A nanobody against tRNA-specific adenosine deaminase

A tyrosine on a helix near the N-terminus sits at the centre of this site on tRNA-specific adenosine deaminase from Enterobacterales. Every structure and outcome here comes from a prediction model, and none is measured in an assay.

Target: MTVCTDQYWMHYALELAHYACKQGEVPVGAVLIQKNKIIAEGWNQPISQNDPTAHAEIMALRKGGKVLKNYRLLNTILYVTLEPCLMCVGAMMHSRITRLVYGAKDRKTAVVSTFFKKIDYLQMNHNIKIDSGILADECREILNKFFLTCRNKKFII

Starting nanobody: QVQLQESGGGLVQPGGSLRLSCAASGSISSNYTVGWYRQAPGKQREPVAISSFRGSTNYAEPVKGRFTISRDNAQNKVYLQMNSLKPEDTAVYYCWLIQPGTPAQSWGQGTQVTVSS

Predicted starting complex, target first:
Amino acid sequence: MTVCTDQYWMHYALELAHYACKQGEVPVGAVLIQKNKIIAEGWNQPISQNDPTAHAEIMALRKGGKVLKNYRLLNTILYVTLEPCLMCVGAMMHSRITRLVYGAKDRKTAVVSTFFKKIDYLQMNHNIKIDSGILADECREILNKFFLTCRNKKFII
Amino acid sequence: QVQLQESGGGLVQPGGSLRLSCAASGSISSNYTVGWYRQAPGKQREPVAISSFRGSTNYAEPVKGRFTISRDNAQNKVYLQMNSLKPEDTAVYYCWLIQPGTPAQSWGQGTQVTVSS
Repeated sequence: MTVCTDQYWMHYALELAHYACKQGEVPVGAVLIQKNKIIAEGWNQPISQNDPTAHAEIMALRKGGKVLKNYRLLNTILYVTLEPCLMCVGAMMHSRITRLVYGAKDRKTAVVSTFFKKIDYLQMNHNIKIDSGILADECREILNKFFLTCRNKKFII
Repeated sequence: QVQLQESGGGLVQPGGSLRLSCAASGSISSNYTVGWYRQAPGKQREPVAISSFRGSTNYAEPVKGRFTISRDNAQNKVYLQMNSLKPEDTAVYYCWLIQPGTPAQSWGQGTQVTVSS
């Protein structure tokens, strides 16, 4: 029985987002799943790693490649708590993941909703299935709390 | 590399309780994620409970409120307390862990739990 499997894995991605939050990072978490098993974990780390590309998705995809011993991550699902940015969408396309599931929309950029429509129009992304809104309220709340704290402490970049 | 062995399965009546134990052959760290999966006859293995590397727990919806995962890192053991058991909980239960920062994952051999009147 696989009822509520997407919610289960998004809850785990939220645990990774909470960890990023405690490290002073924007709280985004990601988990790569294959056949109901965790293949790789990622959380946002650009500040702690001095690496502008160290997003939760990138960290999960890189570790997934090492675990599967293949840069193509076939038959995998990437769960991420926030709508991915353009860089991470490109990485997902290169990695050949089967499905993207994200929680909260990023209303500032709306990258997935805008970019994938254009990619679909150009017939470039007919392999990645996209679902959104899984635990969206919880995913949004952790971000809202983080940015409220940053407003009070001036942690905003 | 880490070997896992489950115990504590068996036959129990509905409403009963069981405590599964998982012994690890090597040291486990508080920063490991540990968990339990189960596989009912004819179905895929599915997650049941996870104790994350930061110490929080998450449960699959059918077992929430009835099952409790815990760990004893000093004894290299992971536990699953199963209360208010239902026939739908009948499955082979597997212990599992993942070591953060590496590709290493470990699975146990499984222990049978049967809930039947």

Numbering runs sequentially along each chain, without an antibody scheme. The tyrosine is target Y12, and it hydrogen bonds to binder T33 in CDR1. The nanobody's CDR2 lies along the same helix, from target Y8 to Y19, while its framework and CDR3 meet the neighbouring loop and strand at target N36, K37 and I38. This design is the first baseline, and each variant is built on the best design so far.

The first variant, S29G/S52T, is predicted to bind far better. In CDR2, S52 only grazes target Y12 and E15, whereas threonine packs against both and hydrogen bonds to E15. Binder S56 gives up its own bond to E15, and the backbone of binder G101 gains bonds to target E41 and K63. Position 29 in CDR1 has no stable contact either way, so threonine looks the likelier cause, though the pair cannot be separated here. Both substitutions enter the baseline.

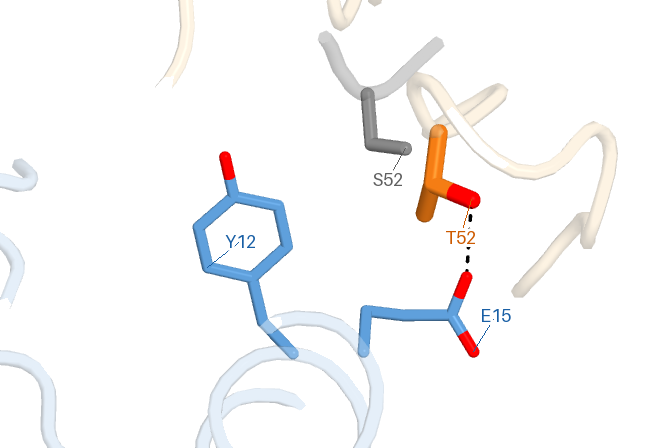
S52T beside target Y12 and E15, with the old side chain in gray, the new one in orange and target residues in blue. The close-ups each come from a single predicted structure, whose polar contacts are dashed; a bond that most other predictions lack is treated as absent in the text.

T33L/F53H comes out far behind in the prediction. Leucine lacks the hydroxyl that bonds to target Y12, and histidine is smaller and more polar than the CDR2 phenylalanine lying across target Y12, E15, L16 and Y19. The model cannot place this variant reliably, and either loss could be responsible.

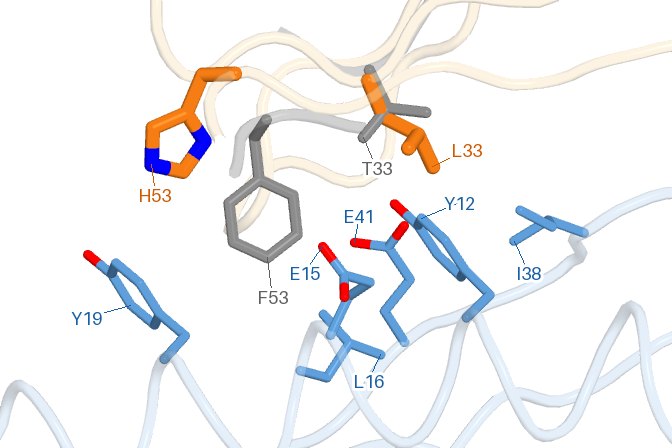
T33L/F53H laid onto the baseline pose, near target Y12, E15, L16 and Y19.

With F53E/R54T, the modelled interface deteriorates sharply, leaving no dependable pose. Baseline R54 rests against target H18 and forms a salt bridge with E15. The variant removes that positive charge and the adjacent aromatic ring, and puts a carboxylate near E15, so lost packing and repulsion may both contribute.

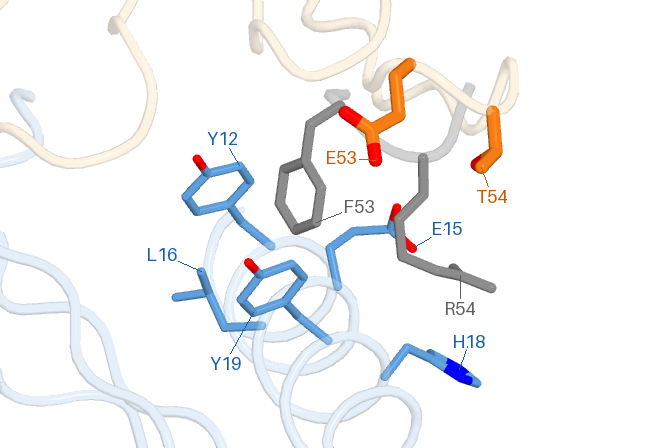
F53E/R54T laid onto the baseline pose, with target Y12, E15, L16, H18 and Y19.

I50P is expected to hurt badly. At the start of CDR2, isoleucine gives target Y8 and Y12 a hydrophobic surface to lean on. Proline has less reach and no backbone NH, so it may also distort the binder's strand, though the predicted complex is too uncertain to show this.

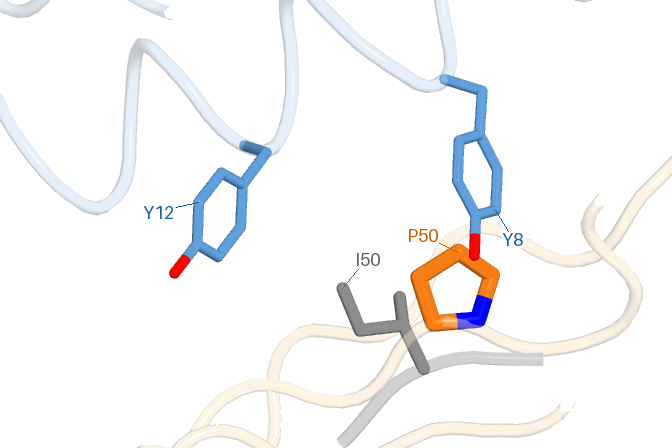
I50P laid onto the baseline pose, next to target Y8 and Y12.

F53Y is far inferior by the score, and its placement is uncertain. The only addition is a hydroxyl on the ring that covers target Y12, E15, L16 and Y19. Perhaps that patch has no room for it, or no partner to make up for the water it must shed.

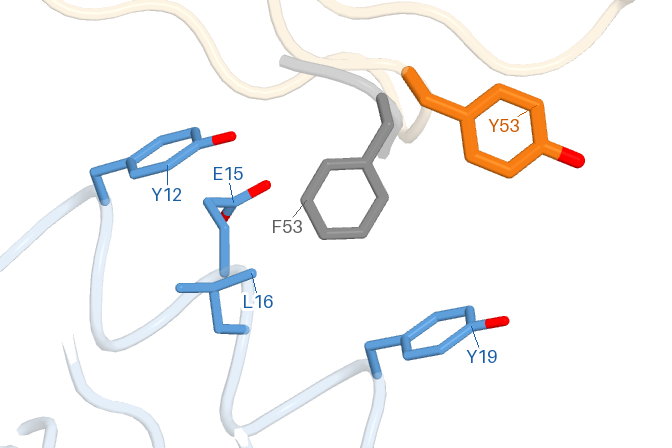
F53Y laid onto the baseline pose, among target Y12, E15, L16 and Y19.

Further along CDR2, S56Y is predicted to bind much worse. The baseline serine hydrogen bonds to target H11. Tyrosine carries its hydroxyl much farther out and may crowd the helix, but there is no trustworthy pose to confirm that.

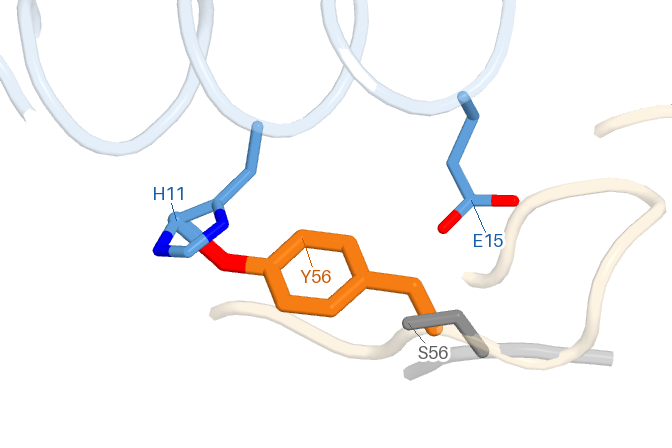
S56Y with target H11 and E15.

N58T, also in CDR2, comes out behind in the prediction. Both side chains pack against target Y8 and H11, and threonine even adds a hydrogen bond to H11. The contacts do not explain the decline, a reminder that an extra hydrogen bond need not mean a better design.

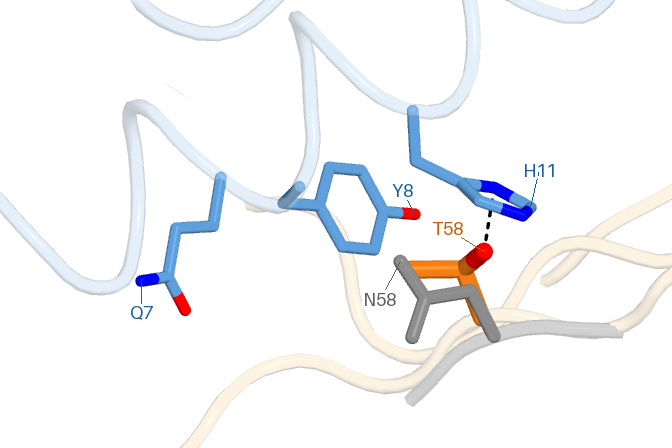
N58T near target Q7, Y8 and H11.

The pair S56R/I98V is expected to hurt greatly, and the model finds no convincing arrangement for it. A long, charged side chain replaces the serine bonded to target H11, while valine shortens a CDR3 residue that only brushes target Y12, I38 and E41. Crowding at position 56 would fit the tyrosine result too, but valine may share the blame.

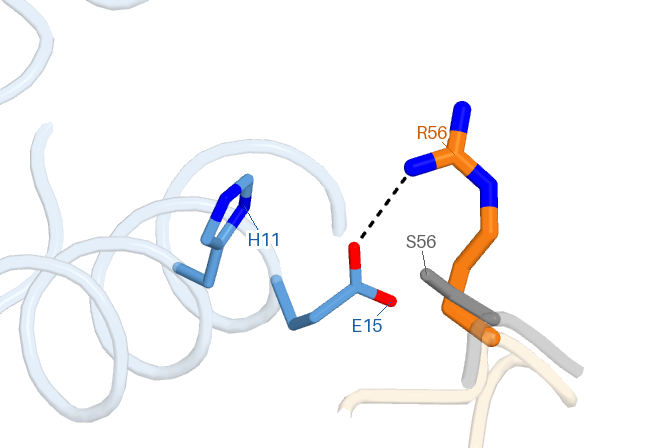
S56R beside target H11 and E15.

N58D makes the modelled interface deteriorate severely, to the point that its geometry is unreliable. Aspartate has nearly the shape of the asparagine that sits against target Y8 and H11. That suggests the cost lies in partly burying a charge or in losing the amide's hydrogen bond donor.

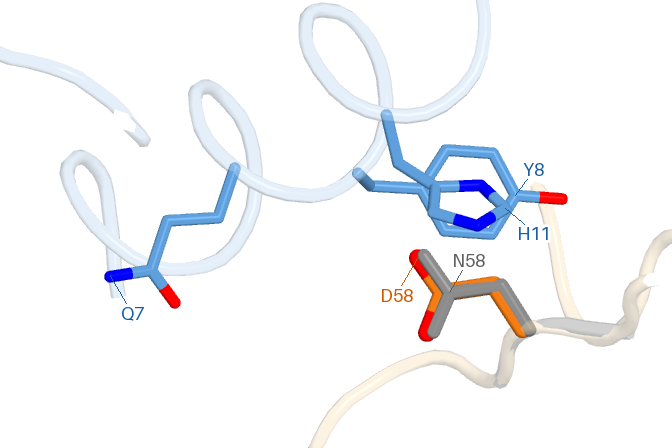
N58D laid onto the baseline pose, with target Q7, Y8 and H11.

In CDR3, P100W/Q105M is predicted to bind far worse. P100 only skims target Y12, E41 and W43, but it may hold the loop in shape, and tryptophan is far bulkier. Methionine cannot reproduce the hydrogen bond from Q105 to the backbone of target I38. With both changed and no credible pose, the cause stays open.

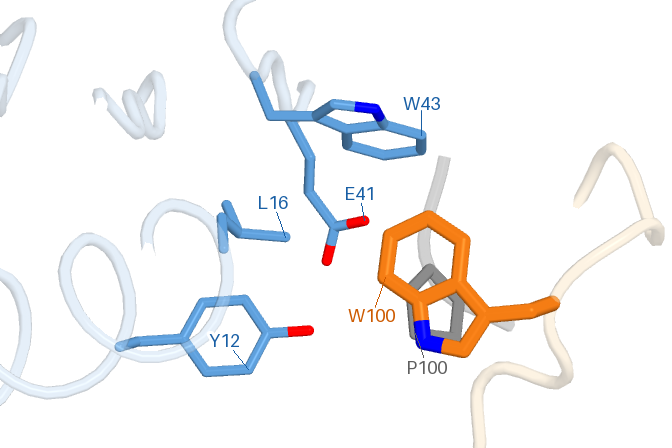
P100W laid onto the baseline pose, near target Y12, L16, E41 and W43.

By the score, T33N/P103L is greatly inferior, and its new contacts cannot be read with confidence. Asparagine is still polar but may not match the way threonine fits and bonds to target Y12. Leucine replaces a CDR3 proline that rests on target V67, and could loosen the loop. Neither substitution is tested alone.

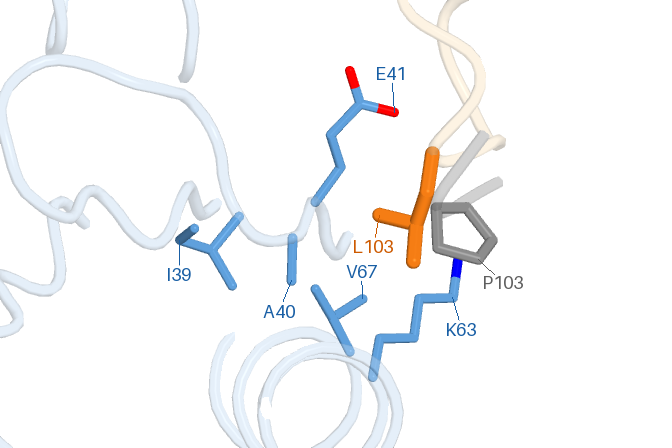
P103L with target I39, A40, E41, K63 and V67.

T52V falls far behind in the prediction, without a settled pose. Valine is about the size of threonine and could in principle pack against target Y12 and E15, but it has a methyl in place of the hydroxyl that bonds to E15. Taken with the starting serine, this suggests the position needs both the hydroxyl and the branched shape.

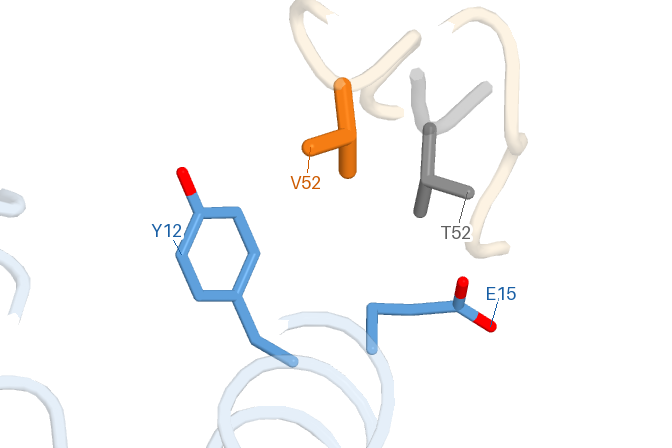
T52V next to target Y12 and E15.

R54K/N58L is predicted to bind much worse. Lysine still lies against target E15 and H18 but loses the salt bridge, despite keeping the charge. Leucine retains target Y8 and H11 and also reaches Y12, which binder I50 no longer packs against. Elsewhere, binder S56 gains a hydrogen bond to target E15, and binder Y37 loses its bond to the backbone of target N36. The lost interactions plausibly outweigh the new ones, though each substitution's share is unknown.

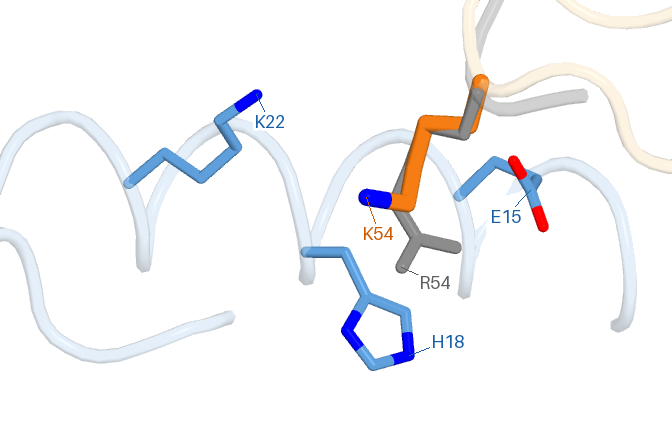
R54K near target E15, H18 and K22.

With I98R, the modelled interface improves greatly. Where isoleucine makes only glancing contact from CDR3, arginine packs against target I38 and E41 and forms a salt bridge with E41. Its length and charge seem to suit a strand that offers a hydrophobic side chain near an acidic one. I98R joins the baseline.

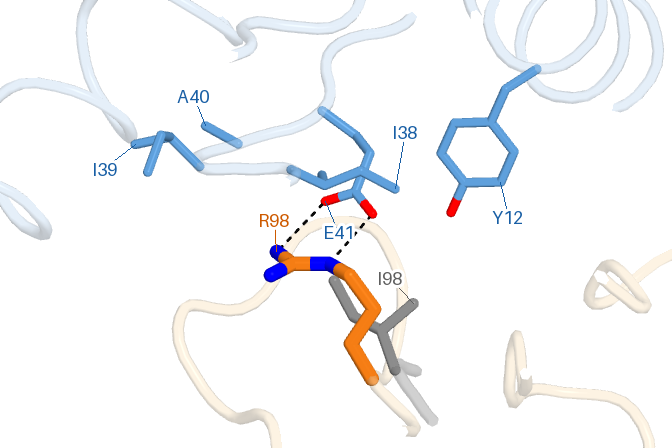
I98R with target Y12, I38, I39, A40 and E41.

Against this new baseline, N31L comes out about level in the prediction. Neither asparagine nor leucine makes lasting contact with the target from this CDR1 position, which probably explains the indifference. The baseline keeps N31.

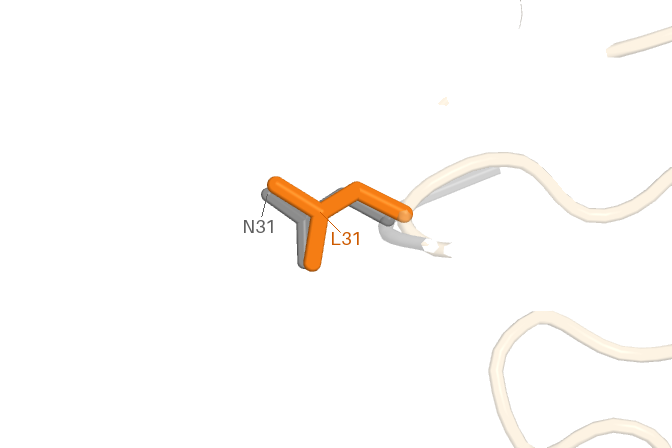
N31L, with no target residue close enough to draw.

A104G leaves predicted binding essentially unchanged. This CDR3 alanine does not steadily engage the target, and nor does glycine, so removing the methyl appears to cost nothing at the interface. The substitution is not carried forward.

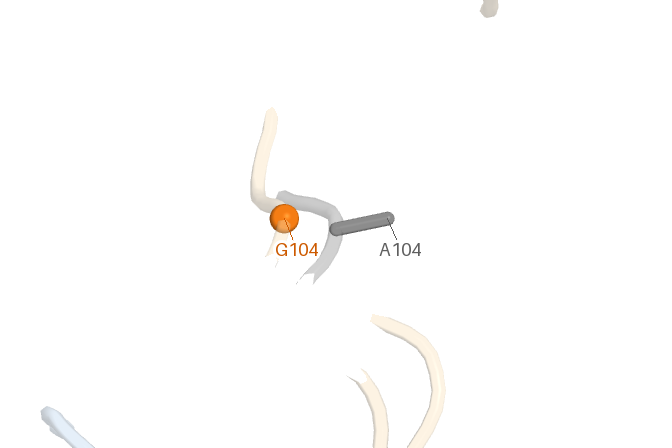
A104G, with no target residue near enough to be shown.

F53Y, now made alongside R98, is again expected to hurt badly and yields no reliable pose. The salt bridge on the strand apparently cannot compensate for altering the ring that lies over target Y12, E15, L16 and Y19.

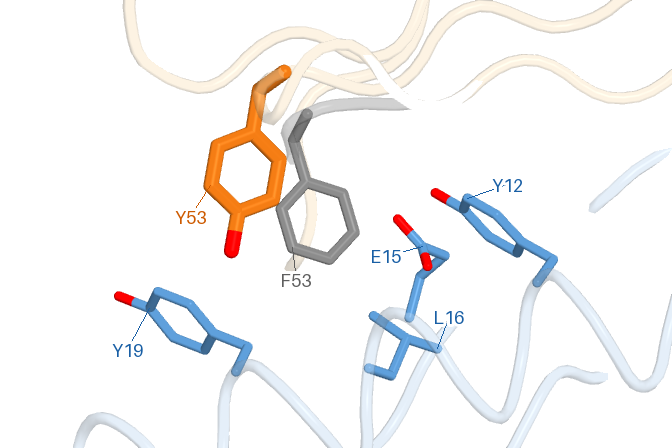
F53Y laid onto the baseline pose, beside target Y12, E15, L16 and Y19.

T52V on the same baseline is far inferior by the score, with its placement again in doubt. Valine cannot supply threonine's hydrogen bond to target E15, and seeing the same outcome in both backgrounds strengthens the case for that hydroxyl.

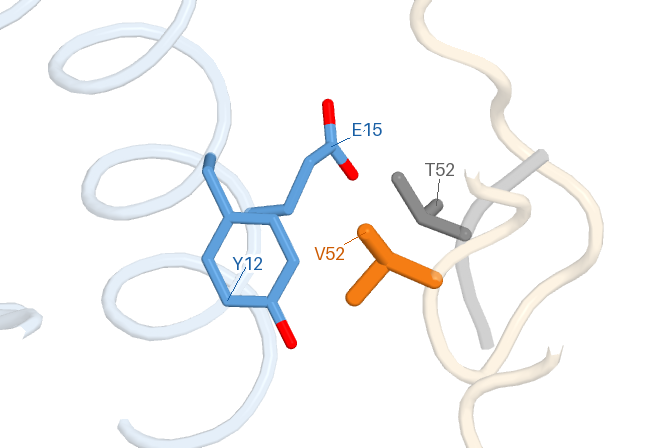
T52V with target Y12 and E15.

The best design overall is S29G/S52T/I98R. It is predicted to bind far better than the starting nanobody, and its interface is modelled with confidence.

Final nanobody: QVQLQESGGGLVQPGGSLRLSCAASGSIGSNYTVGWYRQAPGKQREPVAISTFRGSTNYAEPVKGRFTISRDNAQNKVYLQMNSLKPEDTAVYYCWLRQPGTPAQSWGQGTQVTVSS

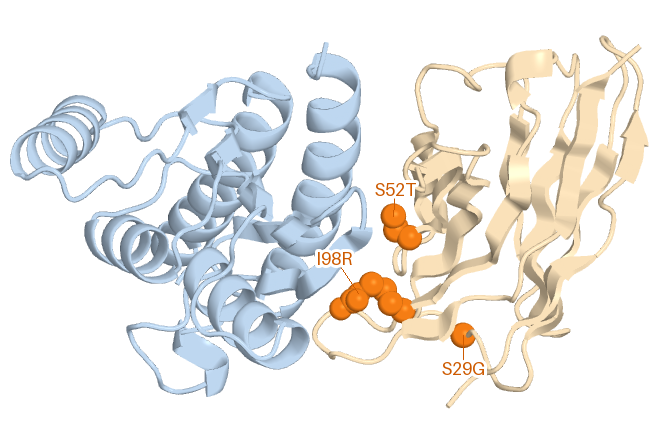
The whole final complex, with the target in pale blue, the binder in pale orange and the side chains that differ from the start as orange spheres.

The predictions favor a binder that fits the target helix closely with CDR2 and reaches the adjacent strand with CDR3. On the helix, that means threonine at binder position 52 to pack on target Y12 and bond to E15, phenylalanine at 53 over target L16 and Y19, and hydrophobic I50 against target Y8 and Y12. A small serine at 56 and a neutral asparagine at 58 suit target H11. The target's E15 and E41 each pair with a binder arginine, R54 and R98 respectively. The evidence is cleanest for R98, since R54, like T33 on target Y12, is only changed together with another residue. Binder Y37, R45, P47, W96 and W107 contact the target from N36 to I38, but their preferences are untested.

The predictions argue against polar replacements for binder F53, losing the hydroxyl at 52, proline at 50, bulk at 56 and an acid at 58. Even conservative substitutions along the helix can be costly, and lone substitutions away from the interface make little difference. The gains in predicted binding come with variants in which a side chain that hardly reaches the target gives way to one that both packs against it and pairs with a glutamate.